User: What is the target?

Reply: It is a Trm112 family protein from the TACK group of archaea, possibly just one domain of it.

User: The binder is a nanobody, numbered sequentially along its chain.

Target: MKYPTVDIIACPTCKYYPLNLKVFRETKVRAPSVTRKPFCEIFCALHNKYVIELTHIDCEECLTHDIVWGILCCPNCKEYYPIILGVPIMYPPYLRQNLRIKALLNIFTRKFRLDLANILCNT

Starting nanobody: DVQLVESGGGLVQPGGSLRLSCAASGRSISGENVGWFRQAPGKEREFVVAILGRDFKLDAVSLEGRFTISRDNAKNTVYLQINSLRPEDTAVYYCASEGEDGFGNTEEPEGYDYWGQGTLVTVSS

Modelled complex:
């Protein structure tokens, strides 16, 4: 997942924007050329600030990051959405009863304590 | 690859405090999951606290928040602050780094590829 993904997503449960990003692991990759700066329209997740509040923006540096593990937290409804091997699992709680979705979430809970997500998103 | 060296262990009185250091060499650990474990005589190695990614901290619930992890990236060093020391805290304390990303549980020894030699903490009874 790239940091700019946060600019274009809202909470799938309550539609609040923007989500809070917590990064547990990332890798460096070769960034593509950036033809527009700022790359994000509204929210810069790298600096955790709205674009209009930024004085300096390095979108080429931003795009060298590839998020492997993390959590997206909704500050409104307190729901969490794990990032697993670069893929954000954007399913509201009522869809998590599905065995395939449970299997994906088990990858995260086997690596990280599930209550960690509740601690990080409820504080 | 990476070498981890713990220091700061010793004999302390109950209610005291101690700060352990884990100095890393050979590679930067600034983006890695780093954990502290301990092993009391005759017991299995148990999870104490970890720092995930940049600054996300995870501690063992049974330790009541007495153990605090921190990271100094400029020194390539991770610290363990131990407060309100009790006799049951007597153990060898180990620093561990995940190294390469994997599927191992971050609260279990198998989640970590690199280990220090340990430093002994003794709390007088």
């Amino acid at each position: 997942m790239k940091y700019p993904t946060v600019d274009i997503i809202a909470c799938p449960t309550c539609k609040y924007y923007p989500l809070n990003l917590k990064v547990f692991r990332e890798t460096k990759v070769r960034a593509p050329s950036v033809t527009r700066k700022p790359f994000c329209e509204i929210f810069c997740a790298l600096h955790n600030k709205y674009v209009i509040e930024l004085t300096h923006i390095d979108c080429e540096e931003c795009l060298t990051h590839d998020i492997v593990w993390g959590i997206l937290c909704c500050p409104n409804c307190k729901e969490y959405y794990p990032i697993i091997l670069g893929v954000p699992i954007m399913y509201p709680p009522y869809l998590r009863q599905n065995l395939r979705i449970k299997a994906l979430l088990n990858i995260f809970t086997r690596k990280f304590r599930l209550d960690l997500a509740n601690i990080l998103c409820n504080t | 690859d990476v070498q981890l060296v713990e220091s700061g262990g010793g004999l302390v009185q109950p209610g005291g405090s101690l700060r352990l250091s884990c100095a890393a060499s050979g590679r930067s650990i600034s983006g890695e999951n780093v954990g502290w474990f301990r092993q009391a005589p005759g017991k299995e190695r148990e999870f104490v606290v970890a720092i995930l990614g940049r600054d996300f901290k995870l501690d063992a619930v049974s330790l009541e928040g007495r153990f605090t992890i921190s990271r100094d990236n400029a020194k390539n060093t991770v610290y363990l602050q131990i407060n309100s020391l009790r006799p049951e805290d007597t153990a060898v304390y180990y620093c561990a780094s995940e190294g390469e990303d994997g599927f191992g549980n971050t609260e279990e020894p198998e989640g970590y590829d690199y280990w220090g030699q340990g430093t002994l903490v003794t709390v007088s009874s």

Where is the site?

Reply: It spans target strand residues Lys22 to Lys28, His65, Val68 and Trp69, with Leu85, Arg110 to Arg113, Leu116 and Leu120 from loops and helices. Every structure and outcome here is computed, with no binding measured.

User: Binder Gly31 and Asn33 in CDR1 graze target Arg25 and Phe24/Phe112, respectively. CDR3 Thr106 hydrogen-bonds to target Lys111 and rests on Phe112. Is p.Gly31Asn with p.Asn33Asp and p.Thr106Val a downgrade?

Reply: Yes, a large predicted downgrade. No reliable pose emerges, so no single mutation can be blamed. The start remains the working design.

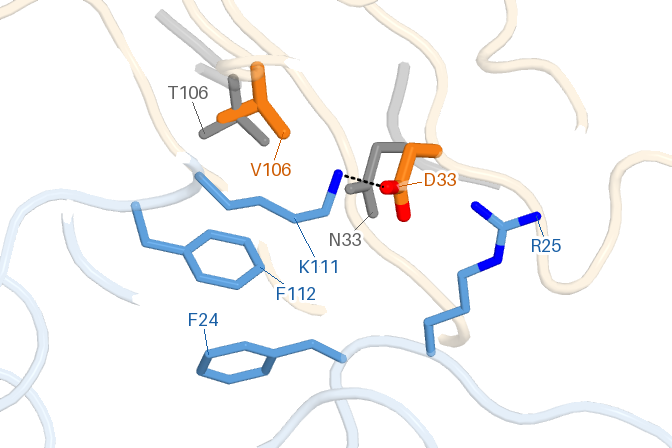
Binder p.Thr106Val and p.Asn33Asp by target Phe24, Arg25, Lys111 and Phe112, with old side chains gray, new ones orange and target residues blue. The close-ups each come from a single predicted structure, whose polar contacts are dashed; the text counts only contacts that most of the models share.

User: CDR3 Asn105 hydrogen-bonds to the backbone of target Arg110. Does p.Asn105Glu bind more tightly?

Reply: No, predicted binding is weaker, and the mutation is dropped. The pose is uncertain, leaving the cause unclear.

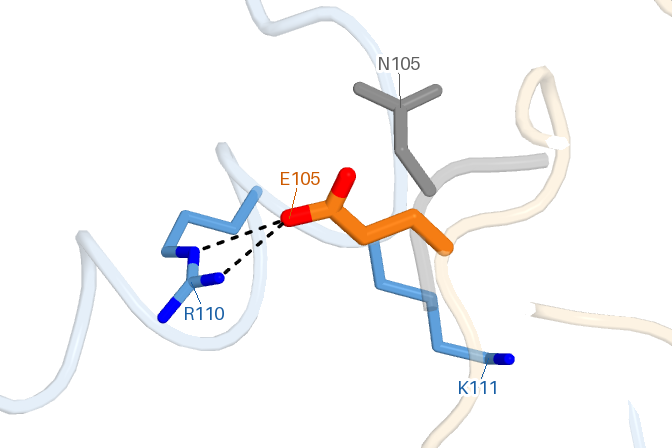
Binder p.Asn105Glu by target Arg110 and Lys111.

User: CDR2 Phe56 lies against target Phe24 and Leu120, and CDR3 Gly102 makes a backbone hydrogen bond to target Lys111. Does p.Phe56Ile with p.Gly102Ile and p.Asn105Pro damage the interface?

Reply: No, predicted binding benefits, and this becomes the working design. Ile56 additionally reaches target Lys22. Ile102 covers target Arg25 and Val68, its backbone bonding to Trp69 and Lys111, while Pro105 only brushes Arg110 and Lys111. Extra nonpolar contact may help, but the credit cannot be divided.

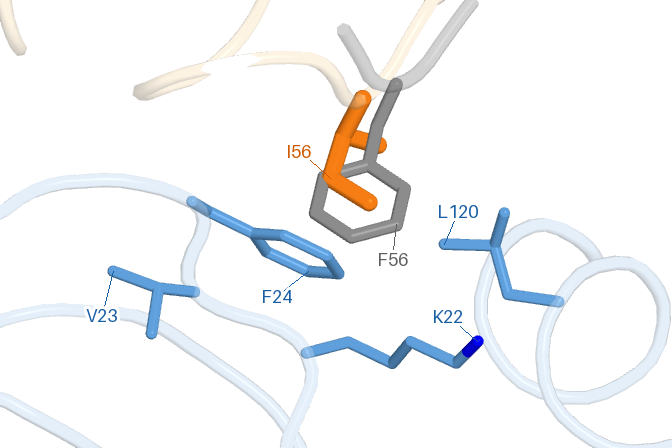
Binder p.Phe56Ile by target Lys22, Val23, Phe24 and Leu120.

User: In CDR2, Gly53 pairs backbones with target Phe24, and Leu58 skims target Arg113 and Leu116. Can I order p.Gly53Leu with p.Leu58Phe and p.Pro105Ala without losing binding?

Reply: No, predicted binding drops, so the working design stays. Leu53 contacts target Val23 through Glu26, Phe58 leans on Arg113 and Leu116, and Ala105 remains peripheral. However, binder Glu107 loses its salt bridge to target Arg113, even as binder Asp59 gains one. More contact need not mean a better fit.

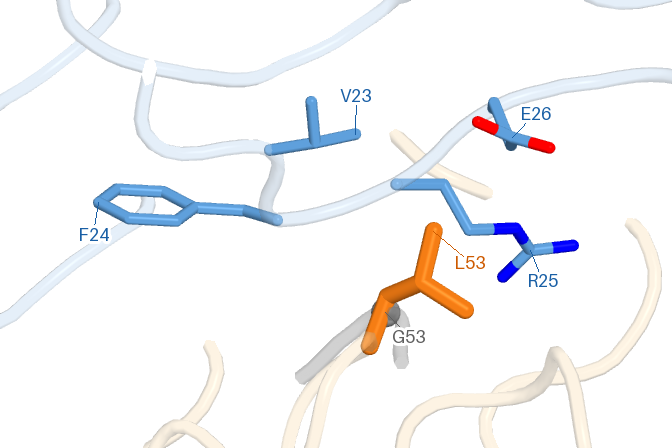
Binder p.Gly53Leu by target Val23, Phe24, Arg25 and Glu26.

User: Binder Ile56 touches target Lys22, Phe24 and Leu120, Thr106 holds target Lys111 and Phe112, and CDR3 Glu107 bridges to target Arg113. Is p.Ile56Phe with p.Thr106Val and p.Glu107Gly a step down?

Reply: Yes, the prediction is worse, and none is kept. Phe56 touches the same residues, but Val106 lacks the hydroxyl that bonded to target Lys111's backbone. Gly107 makes no lasting contact, and binder Asp59 releases target Arg113. These polar losses plausibly contribute.

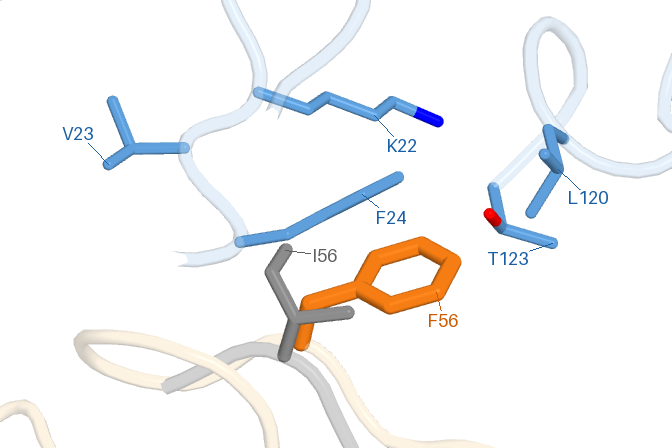
Binder p.Ile56Phe by target Lys22, Val23, Phe24, Leu120 and Thr123.

User: Binder Pro105 only brushes target Arg110 and Lys111. Does p.Pro105Trp tighten binding?

Reply: No, predicted binding is much weaker, so proline stays. Trp105 settles against target Arg110, but binder Thr106 loses its packing on Lys111 and Phe112. The bulky ring may disturb the loop's seating.

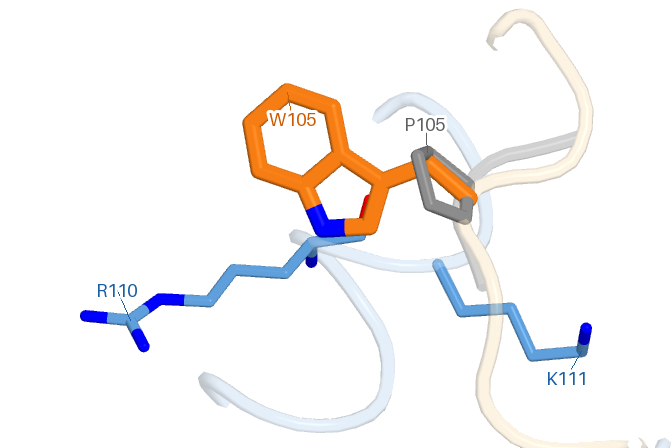
Binder p.Pro105Trp by target Arg110 and Lys111.

User: Binder Gly53 hydrogen-bonds to target Phe24, backbone to backbone. Does p.Gly53Trp harm the interface?

Reply: Yes, predicted binding suffers badly, so glycine stays. No dependable pose forms. Such a close backbone approach probably leaves little room for tryptophan.

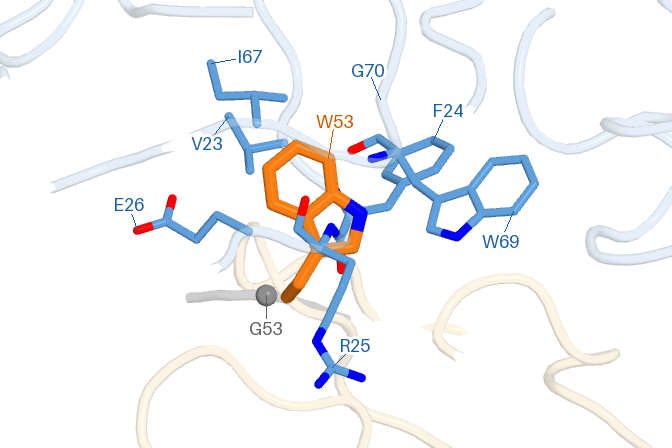
Binder p.Gly53Trp laid onto the earlier design's pose, by target Val23 to Glu26, Ile67, Trp69 and Gly70.

User: CDR2 Leu52 sits against target Phe24 and Phe112. Can I order p.Leu52Val without risking binding?

Reply: No, binding is expected to fall, so leucine stays. Valine touches both rings, but binder Ile56 loses contact with target Lys22, and Thr106 stops packing on target Lys111. The shorter side chain may fill this space less well.

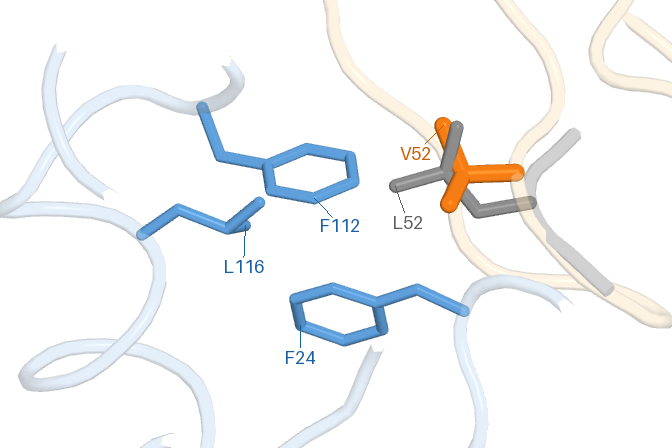
Binder p.Leu52Val by target Phe24, Phe112 and Leu116.

User: Binder Leu58 lightly touches target Arg113 and Leu116. Should p.Leu58Lys count as a downgrade?

Reply: Yes, a predicted downgrade, and it is discarded. Lys58 rests on target Leu116, but binder Asp59 and Glu107 lose their bonds to target Arg113. A positive charge beside that arginine may unsettle them.

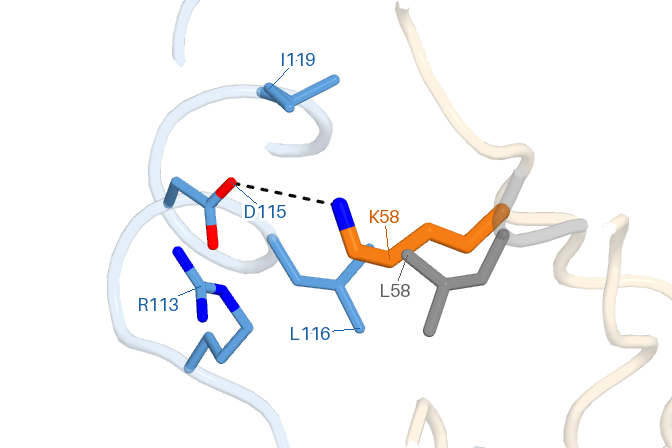
Binder p.Leu58Lys by target Arg113, Asp115, Leu116 and Ile119.

User: Binder Ile102 covers target Arg25 and Val68, with backbone bonds to Trp69 and Lys111. Does p.Ile102Pro bind more tightly?

Reply: No, modelled binding weakens, so isoleucine stays. Proline retains the backbone bonds but loses the packing, suggesting that isoleucine's side chain itself contributes.

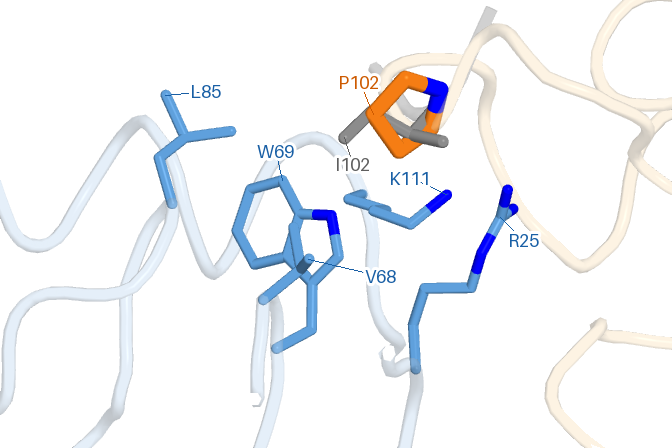
Binder p.Ile102Pro by target Arg25, Val68, Trp69, Leu85 and Lys111.

User: Binder Gly31 hardly reaches target Arg25. Does p.Gly31Leu damage the interface?

Reply: No, predicted binding improves, and Leu31 joins the working design. Its backbone bonds to target Arg25 while it lies along Glu26 and Thr27, probably covering strand surface that glycine left bare.

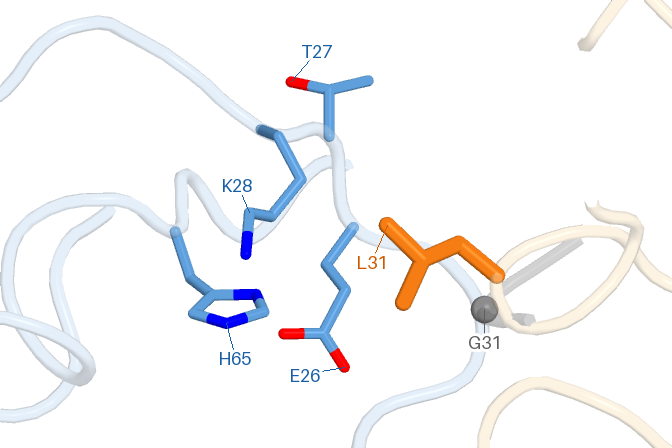
Binder p.Gly31Leu by target Glu26, Thr27, Lys28 and His65.

User: Binder Asn33 skims target Phe24 and Arg25, Leu52 meets target Phe24 and Phe112, and CDR3 Gly99's backbone bonds to target Arg25. Can I safely order p.Asn33Val with p.Leu52Phe and p.Gly99Gln?

Reply: No, predicted binding drops sharply, and all are discarded. The pose shifts: Val33 and Gln99 have no stable contacts, Phe52 trades target Phe112 for Leu114, and binder Gly53 loses its pairing with target Phe24. Crowding at 52 or 99 is possible, though neither is isolated.

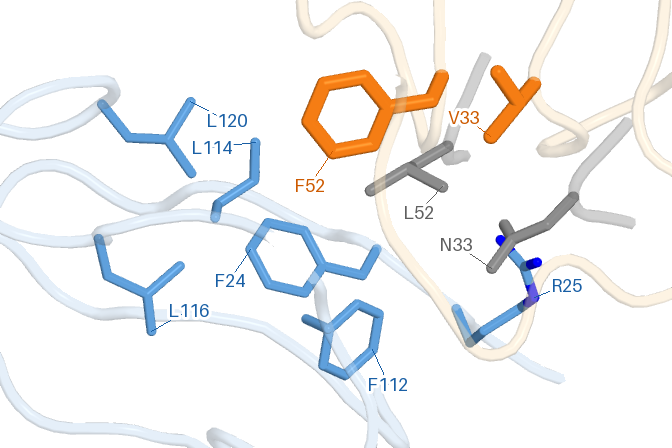
Binder p.Leu52Phe and p.Asn33Val by target Phe24, Arg25, Phe112, Leu114, Leu116 and Leu120.

User: Binder Leu31 lies along target Arg25 to Thr27, CDR3 Glu98 forms salt bridges with target Arg25 and Lys111, and Thr106 holds target Lys111 and Phe112. Is p.Leu31Asn with p.Glu98Asp and p.Thr106Pro a downgrade?

Reply: Yes, a severe one in the prediction, so the working design stands. There is no trustworthy pose to explain it, although proline lacks both threonine's hydroxyl and its backbone NH.

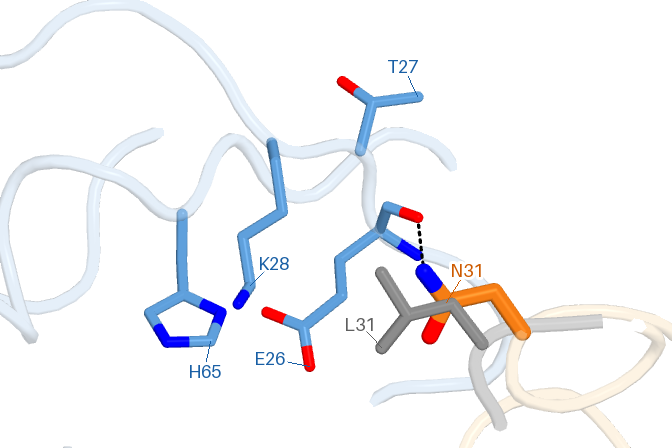
Binder p.Leu31Asn by target Glu26, Thr27, Lys28 and His65.

User: CDR2 Arg54 grazes target Tyr3 and Leu46. Does p.Arg54Glu, with p.Leu31Asn and p.Glu98Asp again, bind more tightly?

Reply: No, predicted binding is weaker, and none carries forward. Glu54 finds no steady partner, Asn31 keeps the backbone bond without leucine's packing, and Asp98 bridges only to target Arg25. Aspartate may be too short to reach Lys111 as well.

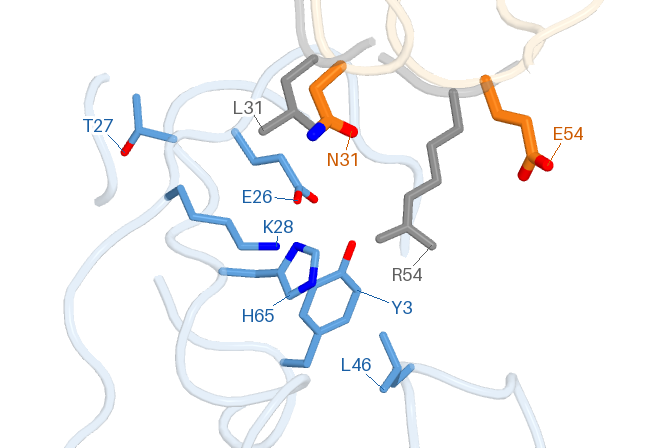
Binder p.Leu31Asn and p.Arg54Glu by target Tyr3, Glu26, Thr27, Lys28, Leu46 and His65.

User: Binder Asn33 makes only glancing contact with target Phe24 and Arg25. Does p.Asn33Ile hurt the interface?

Reply: No, predicted binding benefits, and it is kept. Ile33 nestles against target Arg25 and Phe112, while binder Leu31 gains a backbone bond to target Glu26 and contact with His65. A nonpolar side chain of this reach probably suits the arginine's stem and the aromatic ring.

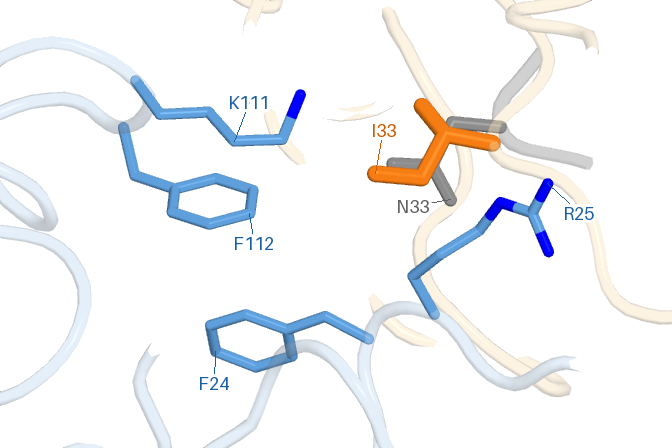
Binder p.Asn33Ile by target Phe24, Arg25, Lys111 and Phe112.

User: Which design is best overall?

Reply: This last one, carrying p.Gly31Leu, p.Asn33Ile, p.Phe56Ile, p.Gly102Ile and p.Asn105Pro. It is predicted to be far better than the start, with a confidently modelled interface.

Final nanobody: DVQLVESGGGLVQPGGSLRLSCAASGRSISLEIVGWFRQAPGKEREFVVAILGRDIKLDAVSLEGRFTISRDNAKNTVYLQINSLRPEDTAVYYCASEGEDIFGPTEEPEGYDYWGQGTLVTVSS

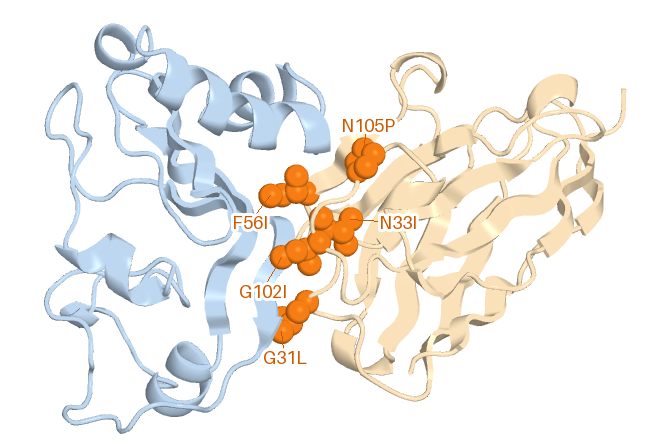
The whole final complex, with the target pale blue, the binder pale orange and side chains that differ from the start as orange spheres.

User: What does this target want from a binder?

Reply: The predictions favor aliphatic side chains: binder Leu31 along target Glu26 to Lys28, Ile33 and Leu52 against target Phe112, Ile102 on target Val68 and Leu85, and, less certainly, Ile56 by target Phe24.

They also favor retaining the polar anchors, although these are only changed in combinations: binder Glu98 between target Arg25 and Lys111, Thr106 on target Lys111's backbone, and Glu107 at target Arg113. Binder Gly53 and Gly99 bond to the target strand through their backbones and seem best left small.

They disfavor bulk at binder position 53, tryptophan or glutamate at 105, valine at 52, proline at 102 and lysine at 58.